# Reading an antibody interface with a RadC-like JAB domain

A tryptophan sits beside an arginine on a short helix near the end of the target, a RadC-like JAB domain-containing protein from Sphingopyxis. The binder is an antibody Fv, numbered sequentially along each chain. Every structure and binding verdict here is computed, not measured.

Target sequence: MTRYETIEAPGAQPASPGFVPRDDEEELPRLLLRPCFPVDGEILLIAGFDAFDRLLCLERAESDRAGRCIVPPPVWRAALDAKPAQIVMAHNHPSGLARPSDADLATTRESARFLALLGITLSDHMIFTADGHFSFWRAGLL

Starting design: VH: QVQLVQSGAEVKKPGASVKVSCKASGYTFDDHKMHWVRQAPGQGLEWMGYINAWIDEIKYNEKFKGKATMTSDTSASTAYMELSSLRSDDTAVYYCARQIHYSLSLDYWGQGTTVTVSS VL: DIVMTQSPSTLSASVGDRVTITCKASQSVRKYLAWYQQKPGKAPKLLISDASTLQSGVPSRFSGSGSGTEFTLTISSLQPDDFATYFCQQGKSTPWTFGQGTKLEIK

This is the structural model for those sequences.
Amino acid sequence: MTRYETIEAPGAQPASPGFVPRDDEEELPRLLLRPCFPVDGEILLIAGFDAFDRLLCLERAESDRAGRCIVPPPVWRAALDAKPAQIVMAHNHPSGLARPSDADLATTRESARFLALLGITLSDHMIFTADGHFSFWRAGLL
Amino acid sequence: QVQLVQSGAEVKKPGASVKVSCKASGYTFDDHKMHWVRQAPGQGLEWMGYINAWIDEIKYNEKFKGKATMTSDTSASTAYMELSSLRSDDTAVYYCARQIHYSLSLDYWGQGTTVTVSS
Amino acid sequence: DIVMTQSPSTLSASVGDRVTITCKASQSVRKYLAWYQQKPGKAPKLLISDASTLQSGVPSRFSGSGSGTEFTLTISSLQPDDFATYFCQQGKSTPWTFGQGTKLEIK
């Protein structure tokens, strides 16, 4: 754990920062995103919305051959062709650890900066496990 | 320990500008959004906006666009807010405040900087 | 903008009293509500996040409840250190907004 794993005091153990238990998931993660994830393996989802939160596209990408969840250029092109005002990224961790990896942090930061050049907001990045998801927005990173 | 130390009180004439600093210590500056909140004399708290240095994002309360300019210097762990074209109704205490990672709230506040605008 | 309305605006109470302050939002803020304490001449201090989560170092006599549009801050047995102004704040959407404040005075 790197940049924010120590936000909580060591002796006081509240829920993990940014984690949303499955029973508390709102409609977007619960109804749109979660049903798309496999039991085994990792995929990345890119959901595009207009300025009024209406869904314009839902694109998927599989792990590259190095096992990284990097959005391939054709997937970005498909999502951007829908002319979204907002993007939500999501992927799953079959390991059961909802915490973002260093690669997840880097990808999220790079994607937010890239989308901002196009006038598009990265509204959230969600990392799913069987027990719930981590939200970059809820964690205060986005 | 986390600490936010702001620059000292300022007295300005109408039409001038002022730049308030907020030096952070005890945590990694880029990892937390830094907010600015003002409090006019005898009044409540008013949110002005934030800097998210992690992704180079600045968000303004629309009320303060054109009035306030927020910047930061990550190497100095310091946030700045400049107020331009000061008027008497800009007289207030200005706070910087850090956002918690997993909550939409402000866990550490600077001591406040009093800006007084008088003719 | 989401308007946050606190009641009462001023509250007089004695040491040992149970005190309740309410905060209403003009639309749902779910549980994204914080409570702050501010003493004269000092910065606000975070007491409660996410409507009910007590911050480290805050006495257990403070508690918060509610979700959606109605929230309460309760002090179970008022102490001399508790006379201050209290603010609620919603963080669901920008601009973030604060209630107008509740001044708690000694009776």

At the start, heavy-chain CDR-H1 and CDR-H2 meet the target's tail, Leu141 and Leu142, and CDR-H2 also touches the helix bearing Arg109. CDR-H3 and the light chain reach target Trp137, Arg138 and nearby loops.

## Candidate 1

Q: Does heavy-chain His101Gln with light-chain Arg30Tyr leave binding intact?

A: Yes, and predicted binding improves. In CDR-H3, histidine rested against target Tyr4, whereas glutamine grazes Ala139. In CDR-L1, tyrosine stays against target Glu26 without arginine's salt bridge, so that charge pair seems dispensable. Neither mutation can be credited alone, and both carry forward.

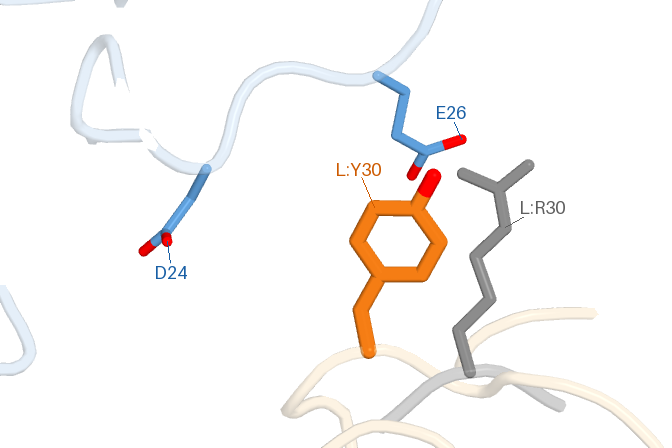
Light-chain Arg30Tyr near target Asp24 and Glu26, with the old side chain gray, the new one orange and target residues blue. These views use one predicted model apiece and draw its polar contacts as dashes; the discussion ignores those that don't recur across predictions.

## Candidate 2

Q: Is heavy-chain Trp54Lys affinity-enhancing, affinity-reducing or affinity-neutral?

A: Strongly affinity-reducing, by prediction. This CDR-H2 tryptophan lies against target Thr108, Arg109, Phe136 and Leu141, and its backbone hydrogen-bonds to Arg109 and Arg113. The lysine variant cannot be placed reliably. A thin, charged chain probably cannot replace the broad ring.

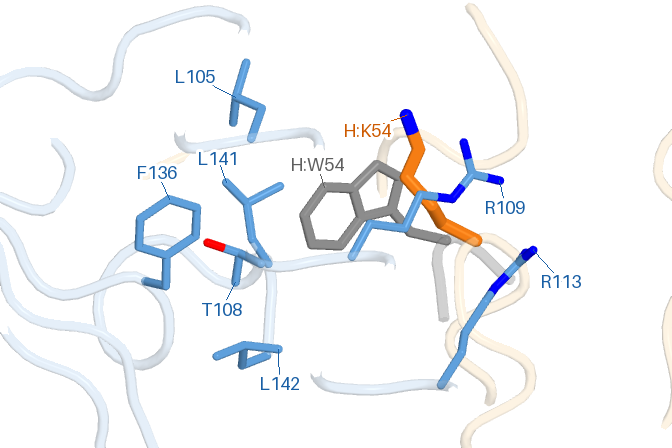
Heavy-chain Trp54Lys, laid onto the earlier pose, among target Thr108, Arg109, Phe136 and Leu141.

## Candidate 3

Q: Tighter or looser binding after heavy-chain Lys33His?

A: Much looser, as modelled. The CDR-H1 lysine hydrogen-bonds to the backbone of target Leu142, and with histidine no trustworthy arrangement emerges. Shorter and mostly uncharged, histidine may fail to hold the end of the target chain.

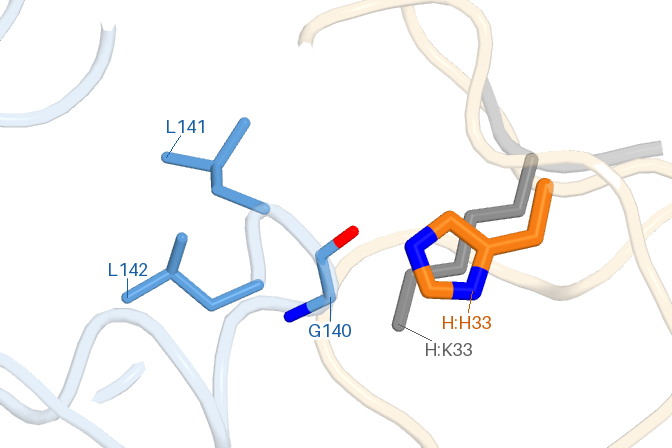
Heavy-chain Lys33His beside target Gly140, Leu141 and Leu142.

## Candidate 4

Q: Will heavy-chain Leu104Val with light-chain Asp50Tyr let the binder engage more strongly?

A: No, predicted binding is about as strong. In CDR-H3, valine gives up leucine's contact with target Trp137 and only brushes Arg138. In CDR-L2, tyrosine trades the salt bridge to target Arg138 for packing against Ser16 and Pro17.

The pose shifts. Light-chain Tyr30 and Lys92 gain hydrogen bonds to target Asp24 and Arg138, respectively. Heavy-chain Trp54 leaves target Phe136, and heavy-chain Tyr102 loses its hold on Pro17 and Arg138. Gains and losses may cancel, and neither mutation is kept.

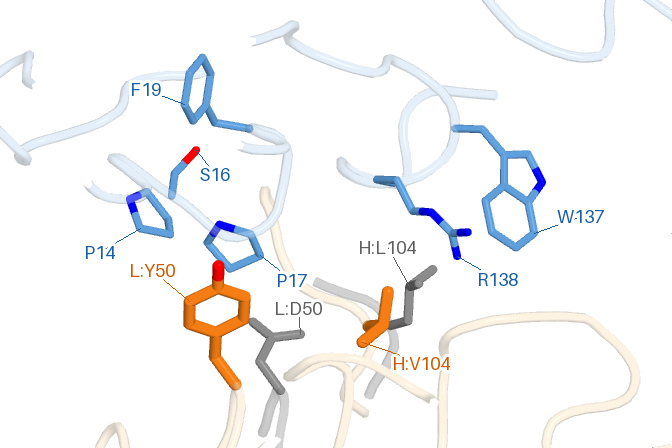
Light-chain Asp50Tyr and heavy-chain Leu104Val with target Ser16, Pro17, Trp137 and Arg138.

## Candidate 5

Q: Would heavy-chain Asp31Ile be a gain or a loss for binding?

A: A large predicted gain. The CDR-H1 aspartate hardly reaches target Leu141, while isoleucine settles against it. A branched hydrocarbon probably suits that leucine better than a carboxylate, which prefers water. Ile31 joins the best design so far.

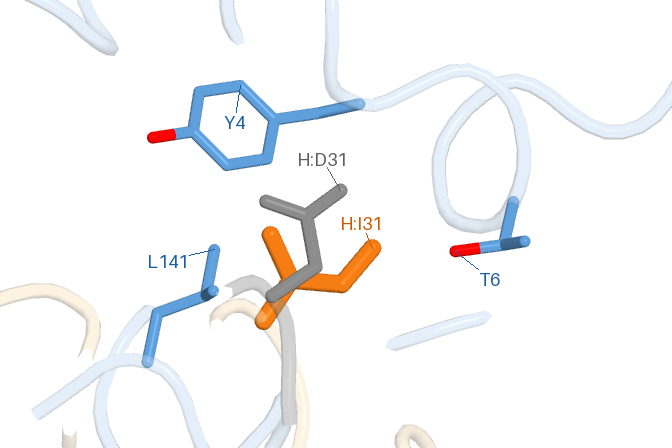
Heavy-chain Asp31Ile near target Tyr4, Thr6 and Leu141.

## Candidate 6

Q: What verdict would you give heavy-chain Asn52Trp with light-chain Asp50Asn?

A: Unfavourable; computed binding falls sharply. The CDR-H2 asparagine hydrogen-bonds to the backbone of target Leu141, but tryptophan meets Leu32, Pro35 and Cys36 in a different pose. Light-chain Asn50 loses the salt bridge to target Arg138 and finds no consistent partner. The bulky ring may not fit beside the tail, though either mutation could contribute.

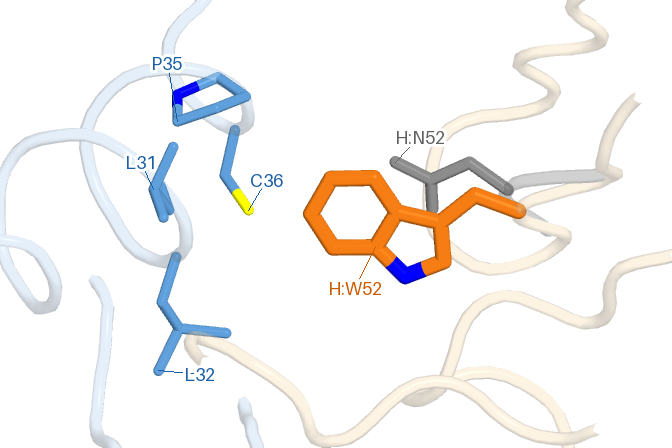
Heavy-chain Asn52Trp near target Leu32, Pro35 and Cys36, with the old binder laid onto the new pose.

## Candidate 7

Q: Does heavy-chain Ile31Phe/Ser103Glu leave binding intact?

A: No, predicted binding is badly impaired. Phenylalanine only skims target Leu141, where isoleucine sat snugly. In CDR-H3, glutamate touches target Arg138 as lightly as serine did, forming no salt bridge, while light-chain Tyr32 gains contact with that arginine. Poorer fit at Leu141 is plausible, but the two mutations are not separated.

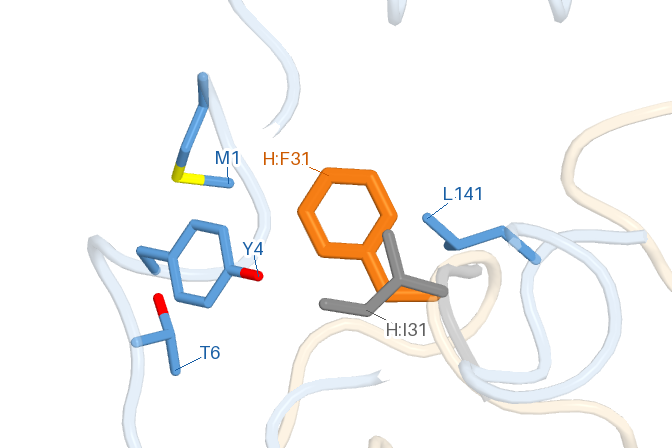
Heavy-chain Ile31Phe with target Tyr4, Thr6 and Leu141.

## Candidate 8

Q: How would you categorise heavy-chain Asp30Thr/Asn52Asp: affinity-enhancing, reducing or neutral?

A: Predicted to be strongly affinity-reducing. Asp30 in CDR-H1 has only a glancing contact with target Arg109, whereas Asn52 bonds to the Leu141 backbone. The variant has no dependable pose. Aspartate lacks asparagine's hydrogen-bond donor, which may matter here, although threonine could share the blame.

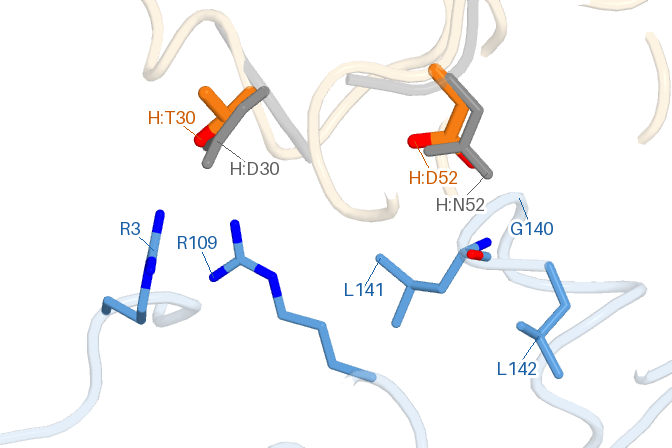
Heavy-chain Asp30Thr/Asn52Asp, laid onto the earlier pose, near target Arg109, Leu141 and Leu142.

## Candidate 9

Q: Is binding tighter or looser after heavy-chain Gln101Glu?

A: Looser, by prediction. In the best design so far, glutamine lies against target Ile7. Glutamate meets Pro17 instead, and heavy-chain Lys33 loses contact with target Gly140. The side chains are similar in shape, so the added negative charge is a likely cause.

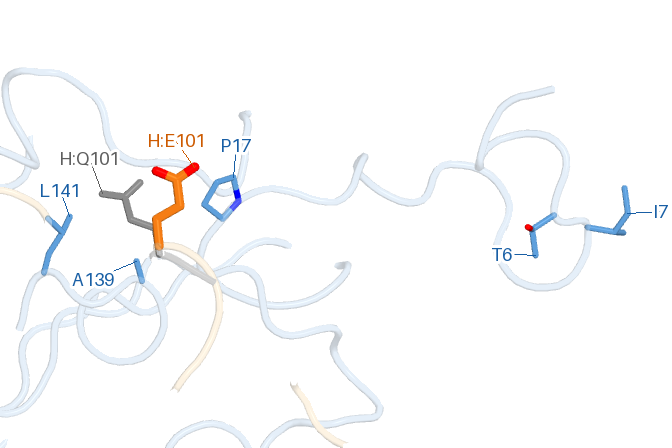
Heavy-chain Gln101Glu among target Ile7, Pro17 and Ala139.

## Candidate 10

Q: Will heavy-chain Tyr102Arg let the binder engage more strongly?

A: No, less strongly in the prediction. This CDR-H3 position keeps its backbone hydrogen bond to target Arg138 but loses the ring's packing against Pro17. Arginine adds no replacement contact, and its positive charge may be unwelcome near Arg138.

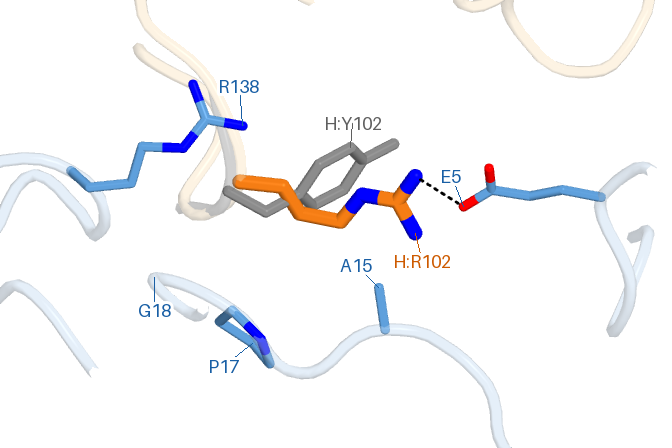
Heavy-chain Tyr102Arg with target Ala15, Pro17 and Arg138.

## Candidate 11

Q: Would heavy-chain Trp54Gln be a gain or a loss?

A: A large loss of expected binding. Tryptophan now touches target Leu105 as well as Thr108, Arg109, Phe136 and Leu141. With glutamine, the binder's placement is uncertain. Since glutamine is neutral, lysine's charge alone is unlikely to explain the earlier result.

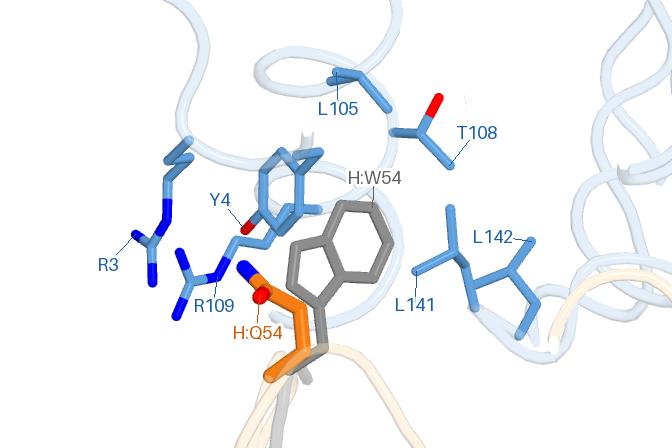
Heavy-chain Trp54Gln, laid onto the earlier pose, beside target Leu105, Thr108, Arg109 and Leu141.

## Candidate 12

Q: What is your verdict on heavy-chain Trp54Arg?

A: Unfavourable; modelled binding drops steeply. Tryptophan spans the gap between the target's helix and tail, while arginine yields no convincing complex. Its tip is flat but charged, probably a poor match for target Leu105, Phe136 and Leu141.

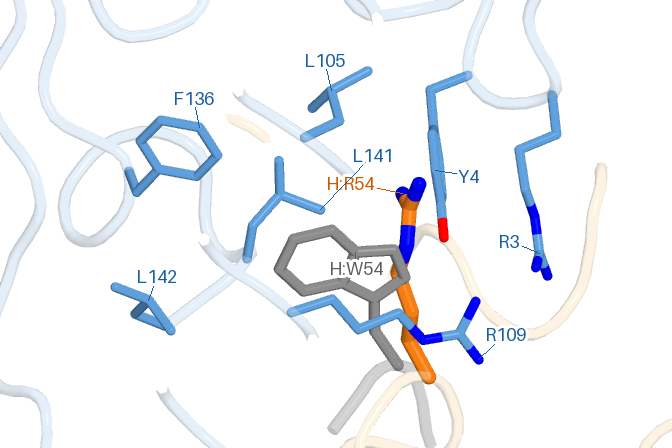
Heavy-chain Trp54Arg, laid onto the earlier pose, near target Leu105, Arg109, Phe136 and Leu141.

## Candidate 13

Q: Does binding stay intact with heavy-chain Trp54Asn?

A: No, it is predicted to suffer severely. Again, tryptophan's broad contact gives way to an unreliable pose. Asparagine is small and polar, and like the other replacements it lacks the large aromatic surface this patch appears to need.

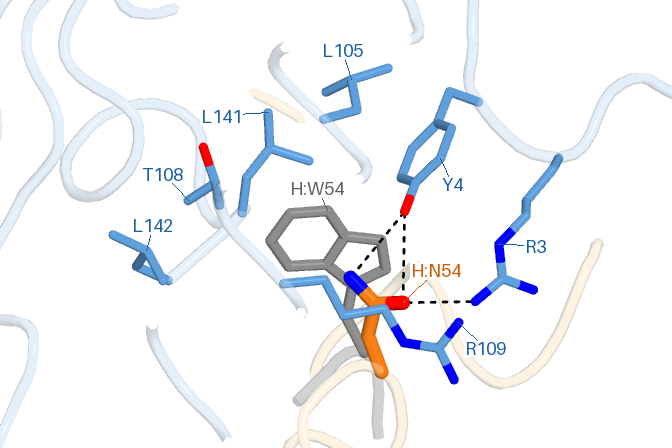
Heavy-chain Trp54Asn with target Leu105, Thr108, Arg109 and Leu141.

## Candidate 14

Q: Is heavy-chain Ile100Ser/Tyr102Ser affinity-enhancing, affinity-reducing or affinity-neutral?

A: Affinity-enhancing, as computed. In CDR-H3, Ile100 has no lasting target contact, while Ser100 lightly touches target Arg138 and Ala139. Ser102 gives up target Pro17 but nestles against Ala15 and hydrogen-bonds to its backbone, keeping its own backbone bond to Arg138. Unlike arginine, serine replaces the lost contact, which may help, though neither mutation is tested alone. Both carry forward.

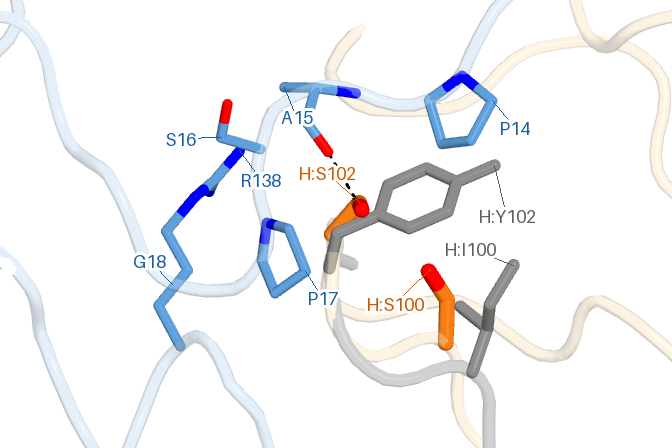
Heavy-chain Ile100Ser/Tyr102Ser near target Ala15, Pro17 and Arg138.

## Candidate 15

Q: Tighter or looser after heavy-chain Leu104Trp?

A: Looser, the prediction says. Both side chains lie against target Trp137 and Arg138, but light-chain Tyr32 loses its contact with Trp137. The larger ring may crowd that tyrosine without gaining a new partner. Leucine stays.

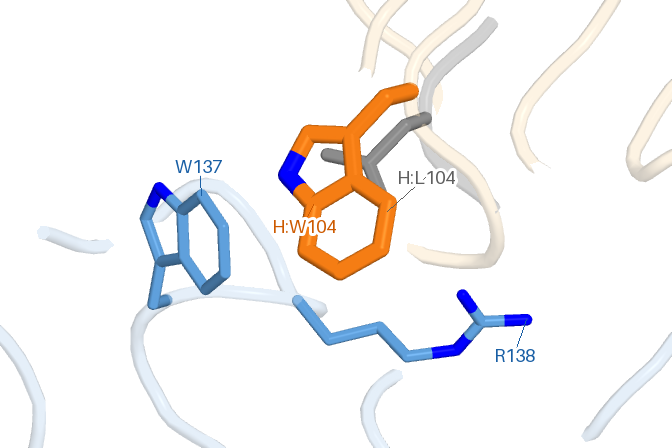
Heavy-chain Leu104Trp beside target Trp137 and Arg138.

## The best design and what the target wants

Candidate 14 is best overall, with a confidently modelled interface and far better predicted binding than the start. It carries heavy-chain Asp31Ile/Ile100Ser/His101Gln/Tyr102Ser and light-chain Arg30Tyr.

Final design: VH: QVQLVQSGAEVKKPGASVKVSCKASGYTFDIHKMHWVRQAPGQGLEWMGYINAWIDEIKYNEKFKGKATMTSDTSASTAYMELSSLRSDDTAVYYCARQSQSSLSLDYWGQGTTVTVSS VL: DIVMTQSPSTLSASVGDRVTITCKASQSVYKYLAWYQQKPGKAPKLLISDASTLQSGVPSRFSGSGSGTEFTLTISSLQPDDFATYFCQQGKSTPWTFGQGTKLEIK

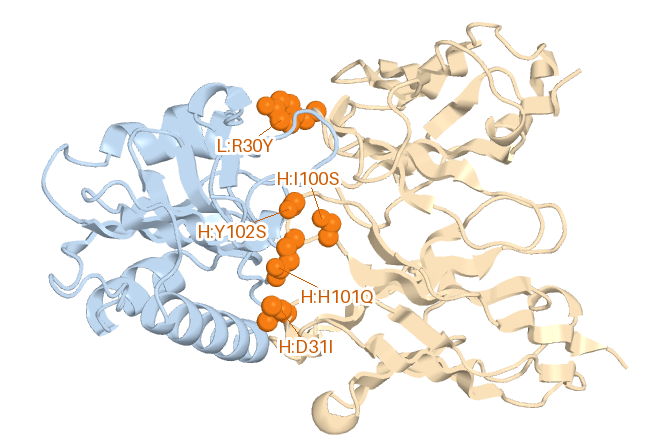
The final complex, with the target pale blue, the binder pale orange and side chains that differ from the start as orange spheres.

At the target's tail and neighbouring helix, the predictions favour hydrophobic packing combined with backbone hydrogen bonds. On the heavy chain, that means tryptophan at 54, isoleucine at 31 against target Leu141, and Lys33 and Asn52 bonding to the tail. Heavy-chain Ile55 adds packing and Asp56 pairs with target Arg113, though neither is varied.

In CDR-H3, the predictions favour serines at 100 and 102 together, neutral glutamine at 101 and a moderately sized hydrophobic residue at 104. Light-chain Tyr30, Lys31, Tyr32 and Lys92 meet the target's acidic Asp24 and Glu26. Light-chain Asp50 pairs with target Arg138, although one shifted pose does about as well without that bridge.

On the heavy chain, the predictions argue against polar or charged replacements at 54, histidine at 33, glutamate at 101, arginine at 102 and tryptophan at 104. Replacing Asn52, or introducing Phe31 or Glu103, also looks risky, but that evidence comes only from paired mutations.